The target is a putative beta-lactamase-inhibitor-like PepSY-like domain-containing protein from Sphingobacterium.

Target sequence: MWILVNSFQQKFPKAKKVDWELKGNVYEAEFETDLFGIDQEVWFQHNGKLLRYKTEINIRELPKSVLNRVKRDFPGYRIEDAKKITAEQKVSYAFEVKSRKEEWKLVLDSEGNVLTKVRD

Starting minibinder sequence: MDEPMTVRLTLDFRTGRLSFDFLDRAGQPVRIRMPFRPESAEAYVERLRARFPPELLRGLSAAPESILRFPRRSDAERVVDAFMRIVEEDLQ

The predicted pose of the binder on its target:
């Protein structure tokens, strides 16, 4: 474990408030890396392999393909809590779409294809 | 690199979660959390006492909170790693 903590500090020297959690055989680290305190999460195997990287993003950072799909499928809904997820060289975007009546949790790929759709 | 180090150990017997809290070399807080079996807490401490001289385990107990003071960071790394492995083996 402590070998991973030291390796993490070398890769993310500006990380602040690092919180590690062991879940089964996977180490999760949640931390902040910038002046605005944007939360980031990384998942490692025991061997140090980075499995997944998740960071908060501004809604304006969502690809146009994703925004167009949401505009088409959820007209008039607000987009909130956008995150960029990188796993094994694949990029996806997770966010919520909300109206006065309902909320959905969505994950789309960079081309606007729906990967996950769950009603809150 | 090998300066004194303090580690706070918290055992939450109600939730079965433990944590280690310390400062990194830049003075930033670091927390490590993991599950543990509350009924095994005294056994964890006894296994550590069998592995390390008592002067390296000052403050260690099965109490809800222990303040562990190490003369060197490398000592903290060795003891905390051993503790975590003992708990991981118990969870298997």
């Amino acid at each position: 474990m402590w070998i991973l903590v030291n390796s993490f500090q070398q890769k993310f020297p500006k990380a602040k408030k690092v919180d590690w959690e062991l879940k089964g055989n996977v180490y999760e680290a949640e931390f902040e890396t910038d002046l605005f305190g944007i939360d980031q999460e990384v998942w490692f195997q025991h061997n140090g392999k980075l499995l997944r990287y998740k960071t908060e993003i501004n809604i304006r950072e969502l690809p146009k393909s994703v925004l167009n799909r949401v505009k088409r499928d959820f007209p008039g809904y607000r987009i909130e809590d956008a995150k960029k997820i990188t796993a094994e060289q694949k990029v996806s975007y997770a966010f919520e779409v909300k109206s006065r009546k309902e909320e959905w949790k969505l994950v789309l790929d960079s081309e606007g294809n729906v990967l996950t759709k769950v009603r809150d | 690199m090998d300066e004194p180090m303090t580690v706070r150990l918290t055992l939450d017997f109600r939730t079965g979660r433990l944590s280690f809290d310390f400062l990194d070399r830049a003075g930033q807080p670091v927390r490590i959390r993991m599950p543990f079996r509350p009924e095994s807490a005294e056994a964890y401490v006894e296994r550590l006492r069998a592995r390390f001289p008592p002067e390296l385990l000052r403050g260690l107990s099965a109490a809800p909170e222990s303040i562990l003071r190490f003369p060197r960071r490398s000592d903290a790394e060795r003891v905390v790693d051993a503790f975590m492995r003992i708990v991981e083996e118990d969870l298997q």

All structures and binding effects here are model predictions, so experiments might show something different.

## Mutant 1

Problem: The binder's Val30, in strand 3, grazes the target's Val18 and Trp20. Is Val30Tyr positive, negative or null for predicted affinity?

Solution: Null, most likely, so the starting design remains the baseline. Tyrosine rests against both residues and hydrogen-bonds to Trp20, but binder Asp81 loses its hydrogen bond to target Trp2, perhaps offsetting the gain.

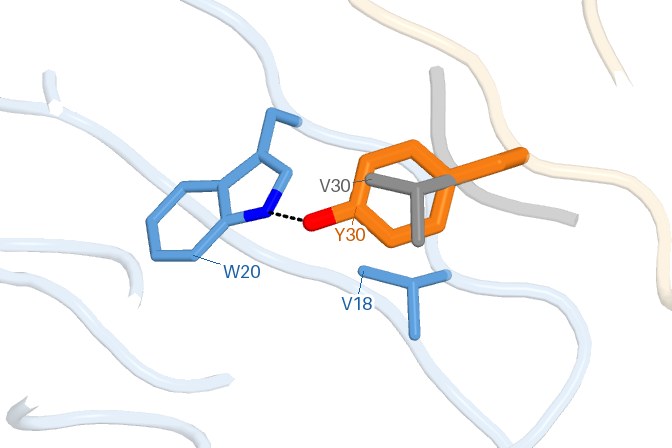
Val30Tyr beside target Val18 and Trp20, with the old side chain gray, the new one orange and target residues blue. These views use one predicted model apiece and draw its polar contacts as dashes; the text follows the consensus of the predictions, so the two can differ.

## Mutant 2

Problem: Arg25, in a binder loop, has no lasting contact with the target. Does Arg25Lys affect modelled binding?

Solution: It doesn't appear to, and the baseline stands. Lysine keeps the positive charge and likewise finds no steady partner, which may explain the indifference.

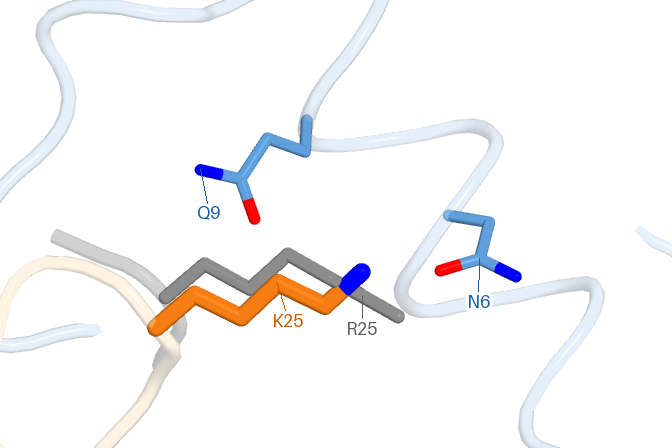
Arg25Lys with target Asn6 and Gln9.

## Mutant 3

Problem: Binder Gln28, in strand 3, lies against target Lys16. What's the binding verdict on Gln28Gly?

Solution: Unfavorable: predicted binding is weaker, and the swap is dropped. The Lys16 contact disappears, as do binder Asp81's contacts with target Trp2. Glycine has no side chain to pack, and its flexibility may loosen the strand.

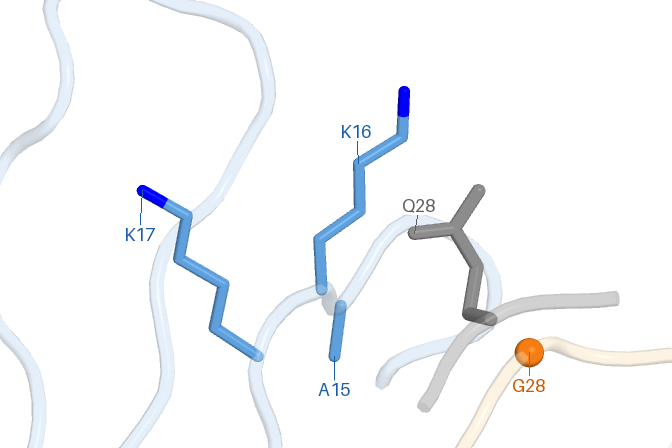
Gln28Gly with target Ala15, Lys16 and Lys17.

## Mutant 4

Problem: Asp81, in the binder's helix 2, touches target Trp2 and hydrogen-bonds to its backbone. Up, down or flat: where does Asp81Pro take predicted binding?

Solution: Up, and Pro81 joins the baseline. Proline still packs against Trp2 but gives up the hydrogen bond. Its nonpolar ring may suit tryptophan better than a carboxylate does, though the contacts alone don't explain the gain.

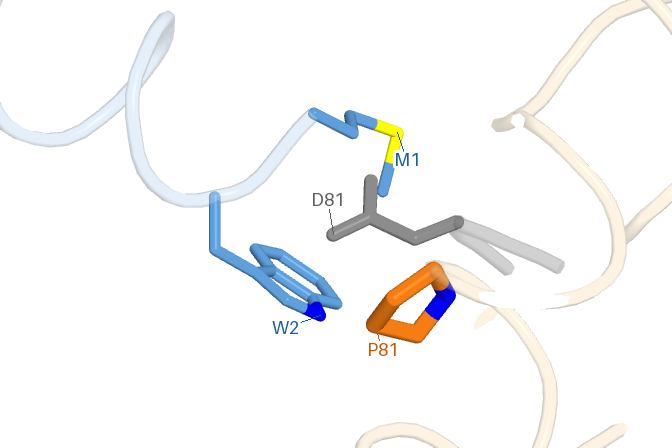
Asp81Pro with target Met1 and Trp2.

## Mutant 5

Problem: Binder Arg25 now brushes target Asn6 and Gln9. In the binder's helix 2, Glu77 grazes target Trp2, and Met84 meets target Met1 and Tyr27. How do Arg25Lys, Glu77Ala and Met84Ile together rate for predicted affinity?

Solution: Negative, most likely, so none is kept. Lys25 and Ala77 make no steady contact, and Ile84 retains only Met1. Losing Tyr27 may matter, but the three effects can't be separated.

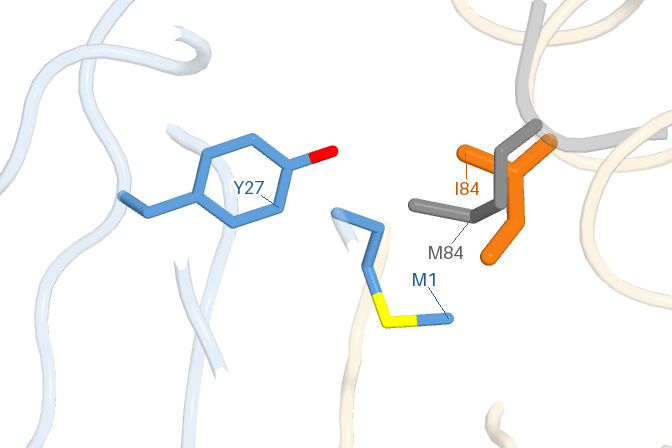
Met84Ile with target Met1 and Tyr27.

## Mutant 6

Problem: Binder Phe22, in strand 2, rests on target Trp2. In the binder's strand 3, Arg31 touches target Asp19 and forms backbone hydrogen bonds with Val18 and Trp20, while Ile32 meets target Met1 and Trp20. Do Phe22Gly, Arg31Pro and Ile32Met together affect binding?

Solution: They seem to: predicted binding weakens sharply, and the baseline stands. No reliable bound arrangement emerges. Proline lacks the backbone NH used in strand pairing, and glycine removes an aromatic ring, so either could contribute.

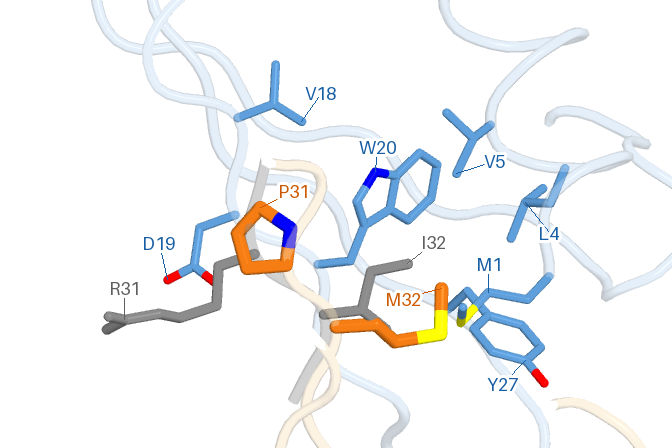
Ile32Met and Arg31Pro with target Met1, Leu4, Val5, Val18, Asp19, Trp20 and Tyr27.

## Mutant 7

Problem: Binder Phe20 and Phe22, in strand 2, touch target Met1 and Trp2 respectively. Binder Arg33, in strand 3, forms salt bridges with target Asp19 and Glu21 and backbone hydrogen bonds with Trp20 and Leu22. What's the verdict on combining Phe20Val, Phe22Tyr and Arg33Asn?

Solution: Unfavorable: computed binding is weaker, and the set is dropped. Val20 loses Met1, while Tyr22 keeps Trp2. Asn33 preserves the backbone pairing and hydrogen-bonds to Asp19, but both salt bridges vanish. Lost charge pairing or lost packing could be responsible.

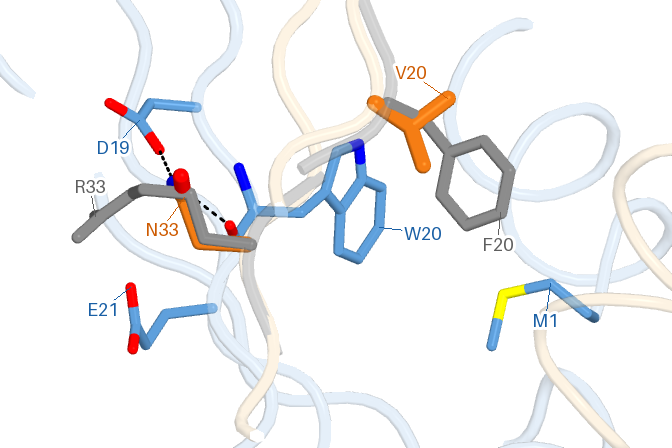
Arg33Asn and Phe20Val with target Met1, Asp19, Trp20 and Glu21.

## Mutant 8

Problem: Binder Val30 still only skims target Val18 and Trp20. Is predicted binding up, down or flat with Val30His?

Solution: Up, and His30 is carried forward. It hydrogen-bonds to Trp20 and packs against target Phe8 and Val18. Elsewhere, binder Val7, Asp24 and Ile32 gain contacts with target Trp2, Gln9 and Tyr27 respectively. Tyrosine also bonds to Trp20, without benefit on the starting design, so the smaller ring's fit near Phe8 may be the difference.

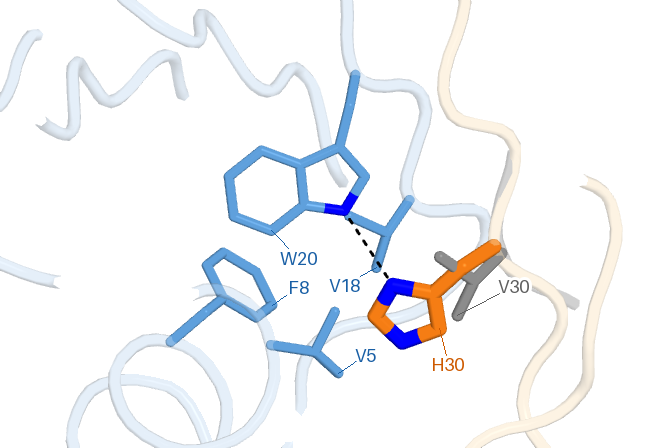
Val30His with target Val5, Phe8, Val18 and Trp20.

## Mutant 9

Problem: Binder Glu88, in helix 2, hydrogen-bonds to target Tyr27 and touches target His46. Is Glu88Asn positive, negative or null for computed affinity?

Solution: Negative, most likely, so Glu88 stays. Asparagine only brushes target Leu22, Gly24 and Asn25, and is probably too short to reach the Tyr27 hydroxyl.

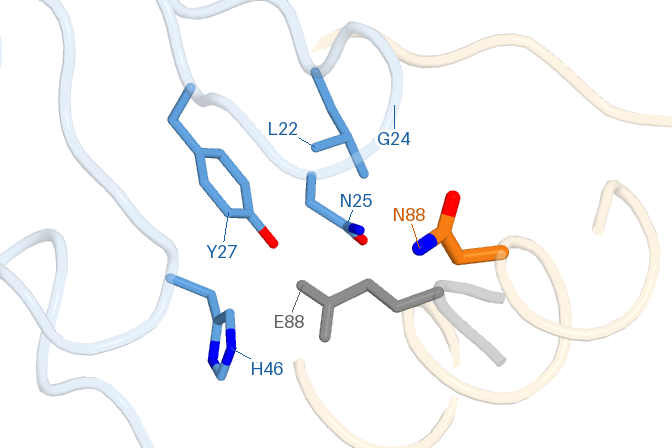
Glu88Asn with target Leu22, Gly24, Asn25, Tyr27 and His46.

## Mutant 10

Problem: Binder Gln28 now grazes target Ala15 and Lys16, and binder Ile32 meets target Met1, Trp20 and Tyr27. Val80, in the binder's helix 2, also touches Met1. Do Gln28Val, Ile32Met and Val80Ile together change binding?

Solution: They seem to: predicted binding improves, and all three enter the baseline. Val28 rests on target Lys16, Met32 on target Leu4, Trp20 and Tyr27, and Ile80 on target Trp2. Binder Arg17 also gains a salt bridge with target Glu21. Better nonpolar fit is plausible, but no single swap can be credited.

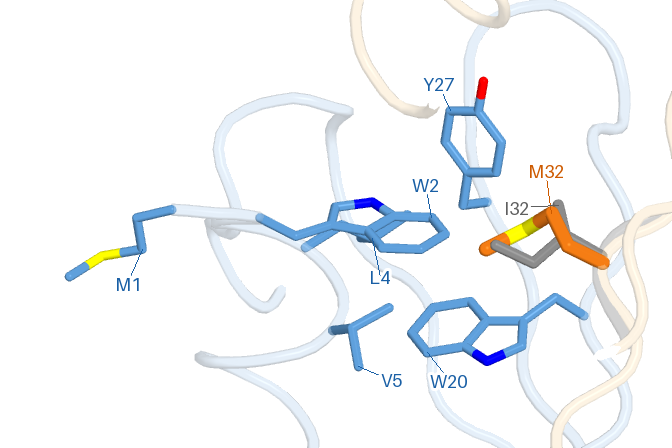
Ile32Met with target Met1, Trp2, Leu4, Val5, Trp20 and Tyr27.

## Mutant 11

Problem: In this baseline, binder Glu88 both lies against target Tyr27 and hydrogen-bonds to it. What's the binding verdict on Glu88Asn here?

Solution: Unfavorable: modelled binding is weaker, and Glu88 stays. Asparagine merely skims target Gly24. The same result on two baselines suggests that reaching Tyr27 matters.

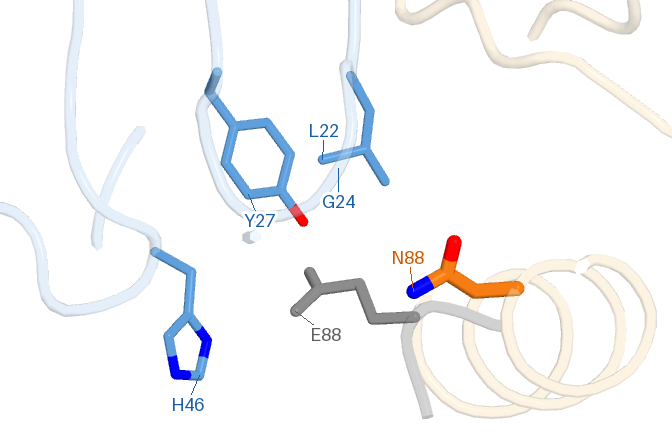
Glu88Asn with target Leu22, Gly24, Tyr27 and His46.

## Mutant 12

Problem: Binder Pro29, in strand 3, touches target Lys17 and pairs with the Val18 backbone. Binder His30 engages target Phe8, Val18 and Trp20, and binder Glu77 meets target Met1 and Trp2. Up, down or flat: where do Pro29Ile, His30Asn and Glu77Leu together take predicted binding?

Solution: Far down, so the baseline stands. Ile29 and Asn30 make only glancing contacts, losing the hydrogen bonds to Val18 and Trp20, and Leu77 has no steady partner. Loosening the strand and helix contacts at once may explain the large drop.

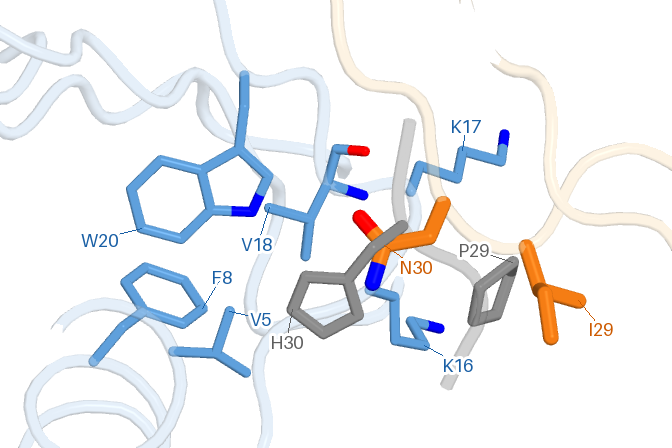
His30Asn and Pro29Ile with target Val5, Phe8, Lys16, Lys17, Val18 and Trp20.

## Mutant 13

Problem: Binder Phe22 sits against target Trp2 and Val5. How does Phe22Leu rate for predicted affinity?

Solution: Negative, most likely, and Phe22 is retained. Leucine touches target Met1 and Trp2 but misses Val5. A broad aromatic ring probably covers this nonpolar patch better than a smaller, branched side chain.

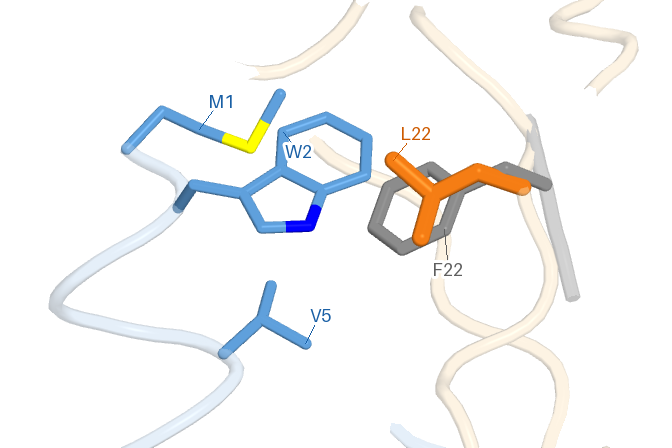
Phe22Leu with target Met1, Trp2 and Val5.

## Mutant 14

Problem: Binder Glu77 lies against target Met1 and Trp2. Does Glu77Arg affect binding?

Solution: It seems to: predicted binding weakens, so Glu77 stays. Arginine keeps only Trp2, although other binder residues pick up Met1. A positive charge may be less welcome near the target's amino terminus, but the contacts don't settle this.

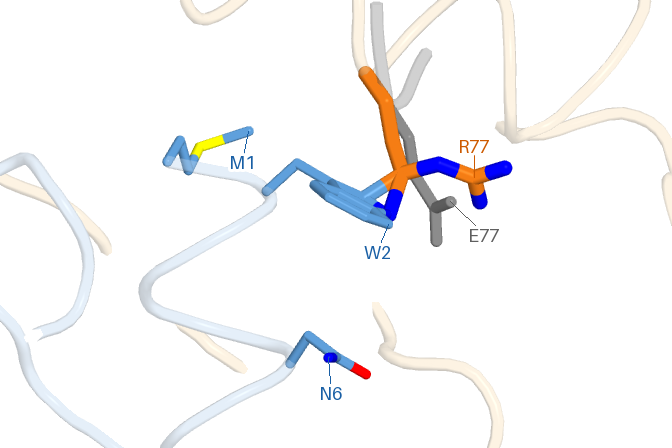
Glu77Arg with target Met1, Trp2 and Asn6.

## Mutant 15

Problem: Pro4, in a binder loop, makes no persistent target contact. What's the binding verdict on Pro4Ser?

Solution: Indifferent: no real change is predicted, and the baseline stands. Serine finds no partner either, probably because the position is too far from the interface.

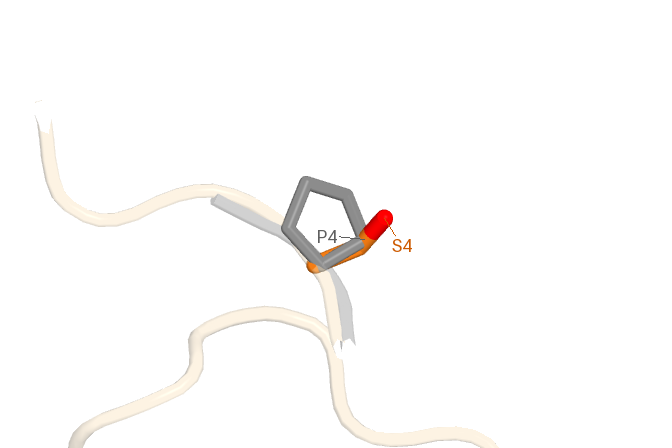
Pro4Ser, with no target residue near enough to draw.

## Mutant 16

Problem: Binder Arg31 forms backbone hydrogen bonds with target Val18 and Trp20. Is modelled binding up, down or flat with Arg31Tyr?

Solution: Flat, so Arg31 remains. Tyrosine preserves the same bonds. This position seems to contribute through its backbone, which would also fit the steep loss in the mutant containing Arg31Pro.

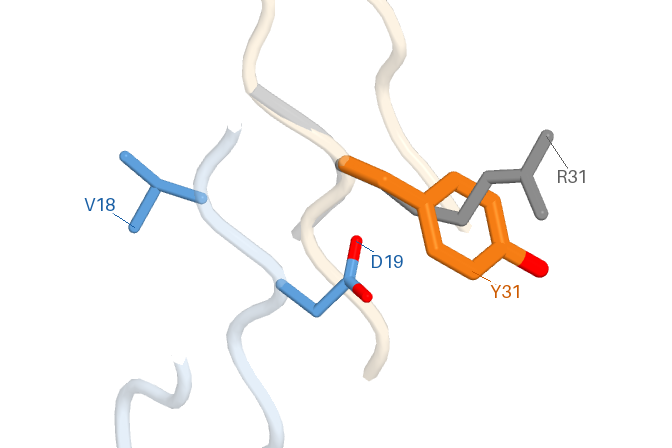
Arg31Tyr with target Val18 and Asp19.

## Mutant 17

Problem: Binder Phe22 covers target Trp2 and Val5. In the binder's helix 2, Arg85 has no steady target partner, and Leu91 grazes target Leu22. Are Phe22Asp, Arg85Gln and Leu91Phe together positive, negative or null for predicted affinity?

Solution: Strongly negative, most likely, and none is kept. The binder can't be placed on the target with confidence. Putting a charged aspartate on a nonpolar patch is a plausible cause, though the other swaps may contribute.

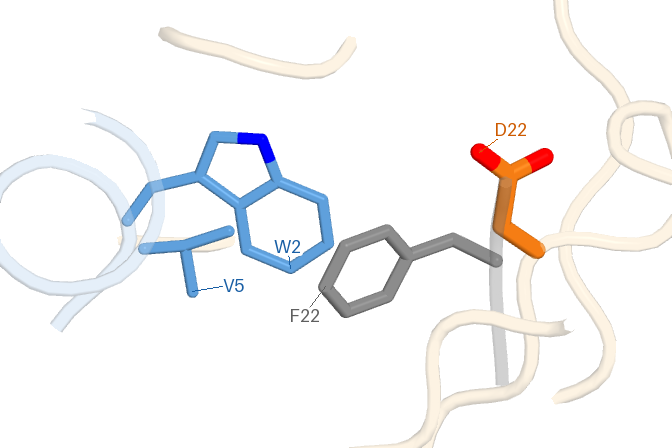
Phe22Asp with target Trp2 and Val5.

## What the target wants

The best design carries Gln28Val, Val30His, Ile32Met, Val80Ile and Asp81Pro. It is predicted to bind far better than the starting design, with a confidently modelled interface.

Final sequence: MDEPMTVRLTLDFRTGRLSFDFLDRAGVPHRMRMPFRPESAEAYVERLRARFPPELLRGLSAAPESILRFPRRSDAERVIPAFMRIVEEDLQ

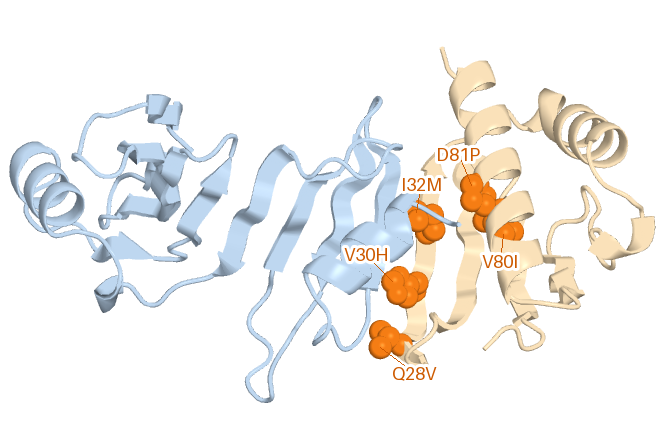
The whole final complex, with the target pale blue, the binder pale orange and side chains that differ from the start as orange spheres.

The predictions favor a binder whose strand 3 pairs with target Val18, Trp20 and Leu22 through the backbone at positions 29, 31 and 33. Position 31 accepts arginine or tyrosine. Binder position 30 does best with histidine, which hydrogen-bonds to target Trp20 while reaching Phe8.

They also favor nonpolar packing around target Trp2, supplied by an aromatic ring at binder position 22 along with Ile80, Pro81 and Met84. The binder's Val28, Met32 and Ile80 are supported as a group, with Met32 spanning target Leu4, Trp20 and Tyr27. Glutamate is the preferred residue among those tried at binder positions 77 and 88, the latter hydrogen-bonding to target Tyr27.

In the binder, the predictions argue against glycine at 28, leucine at 22, arginine at 77 and asparagine at 88. With less certainty, because the swaps come in combinations, they also discourage glycine or aspartate at 22, proline at 31, and replacing Pro29 and His30 together.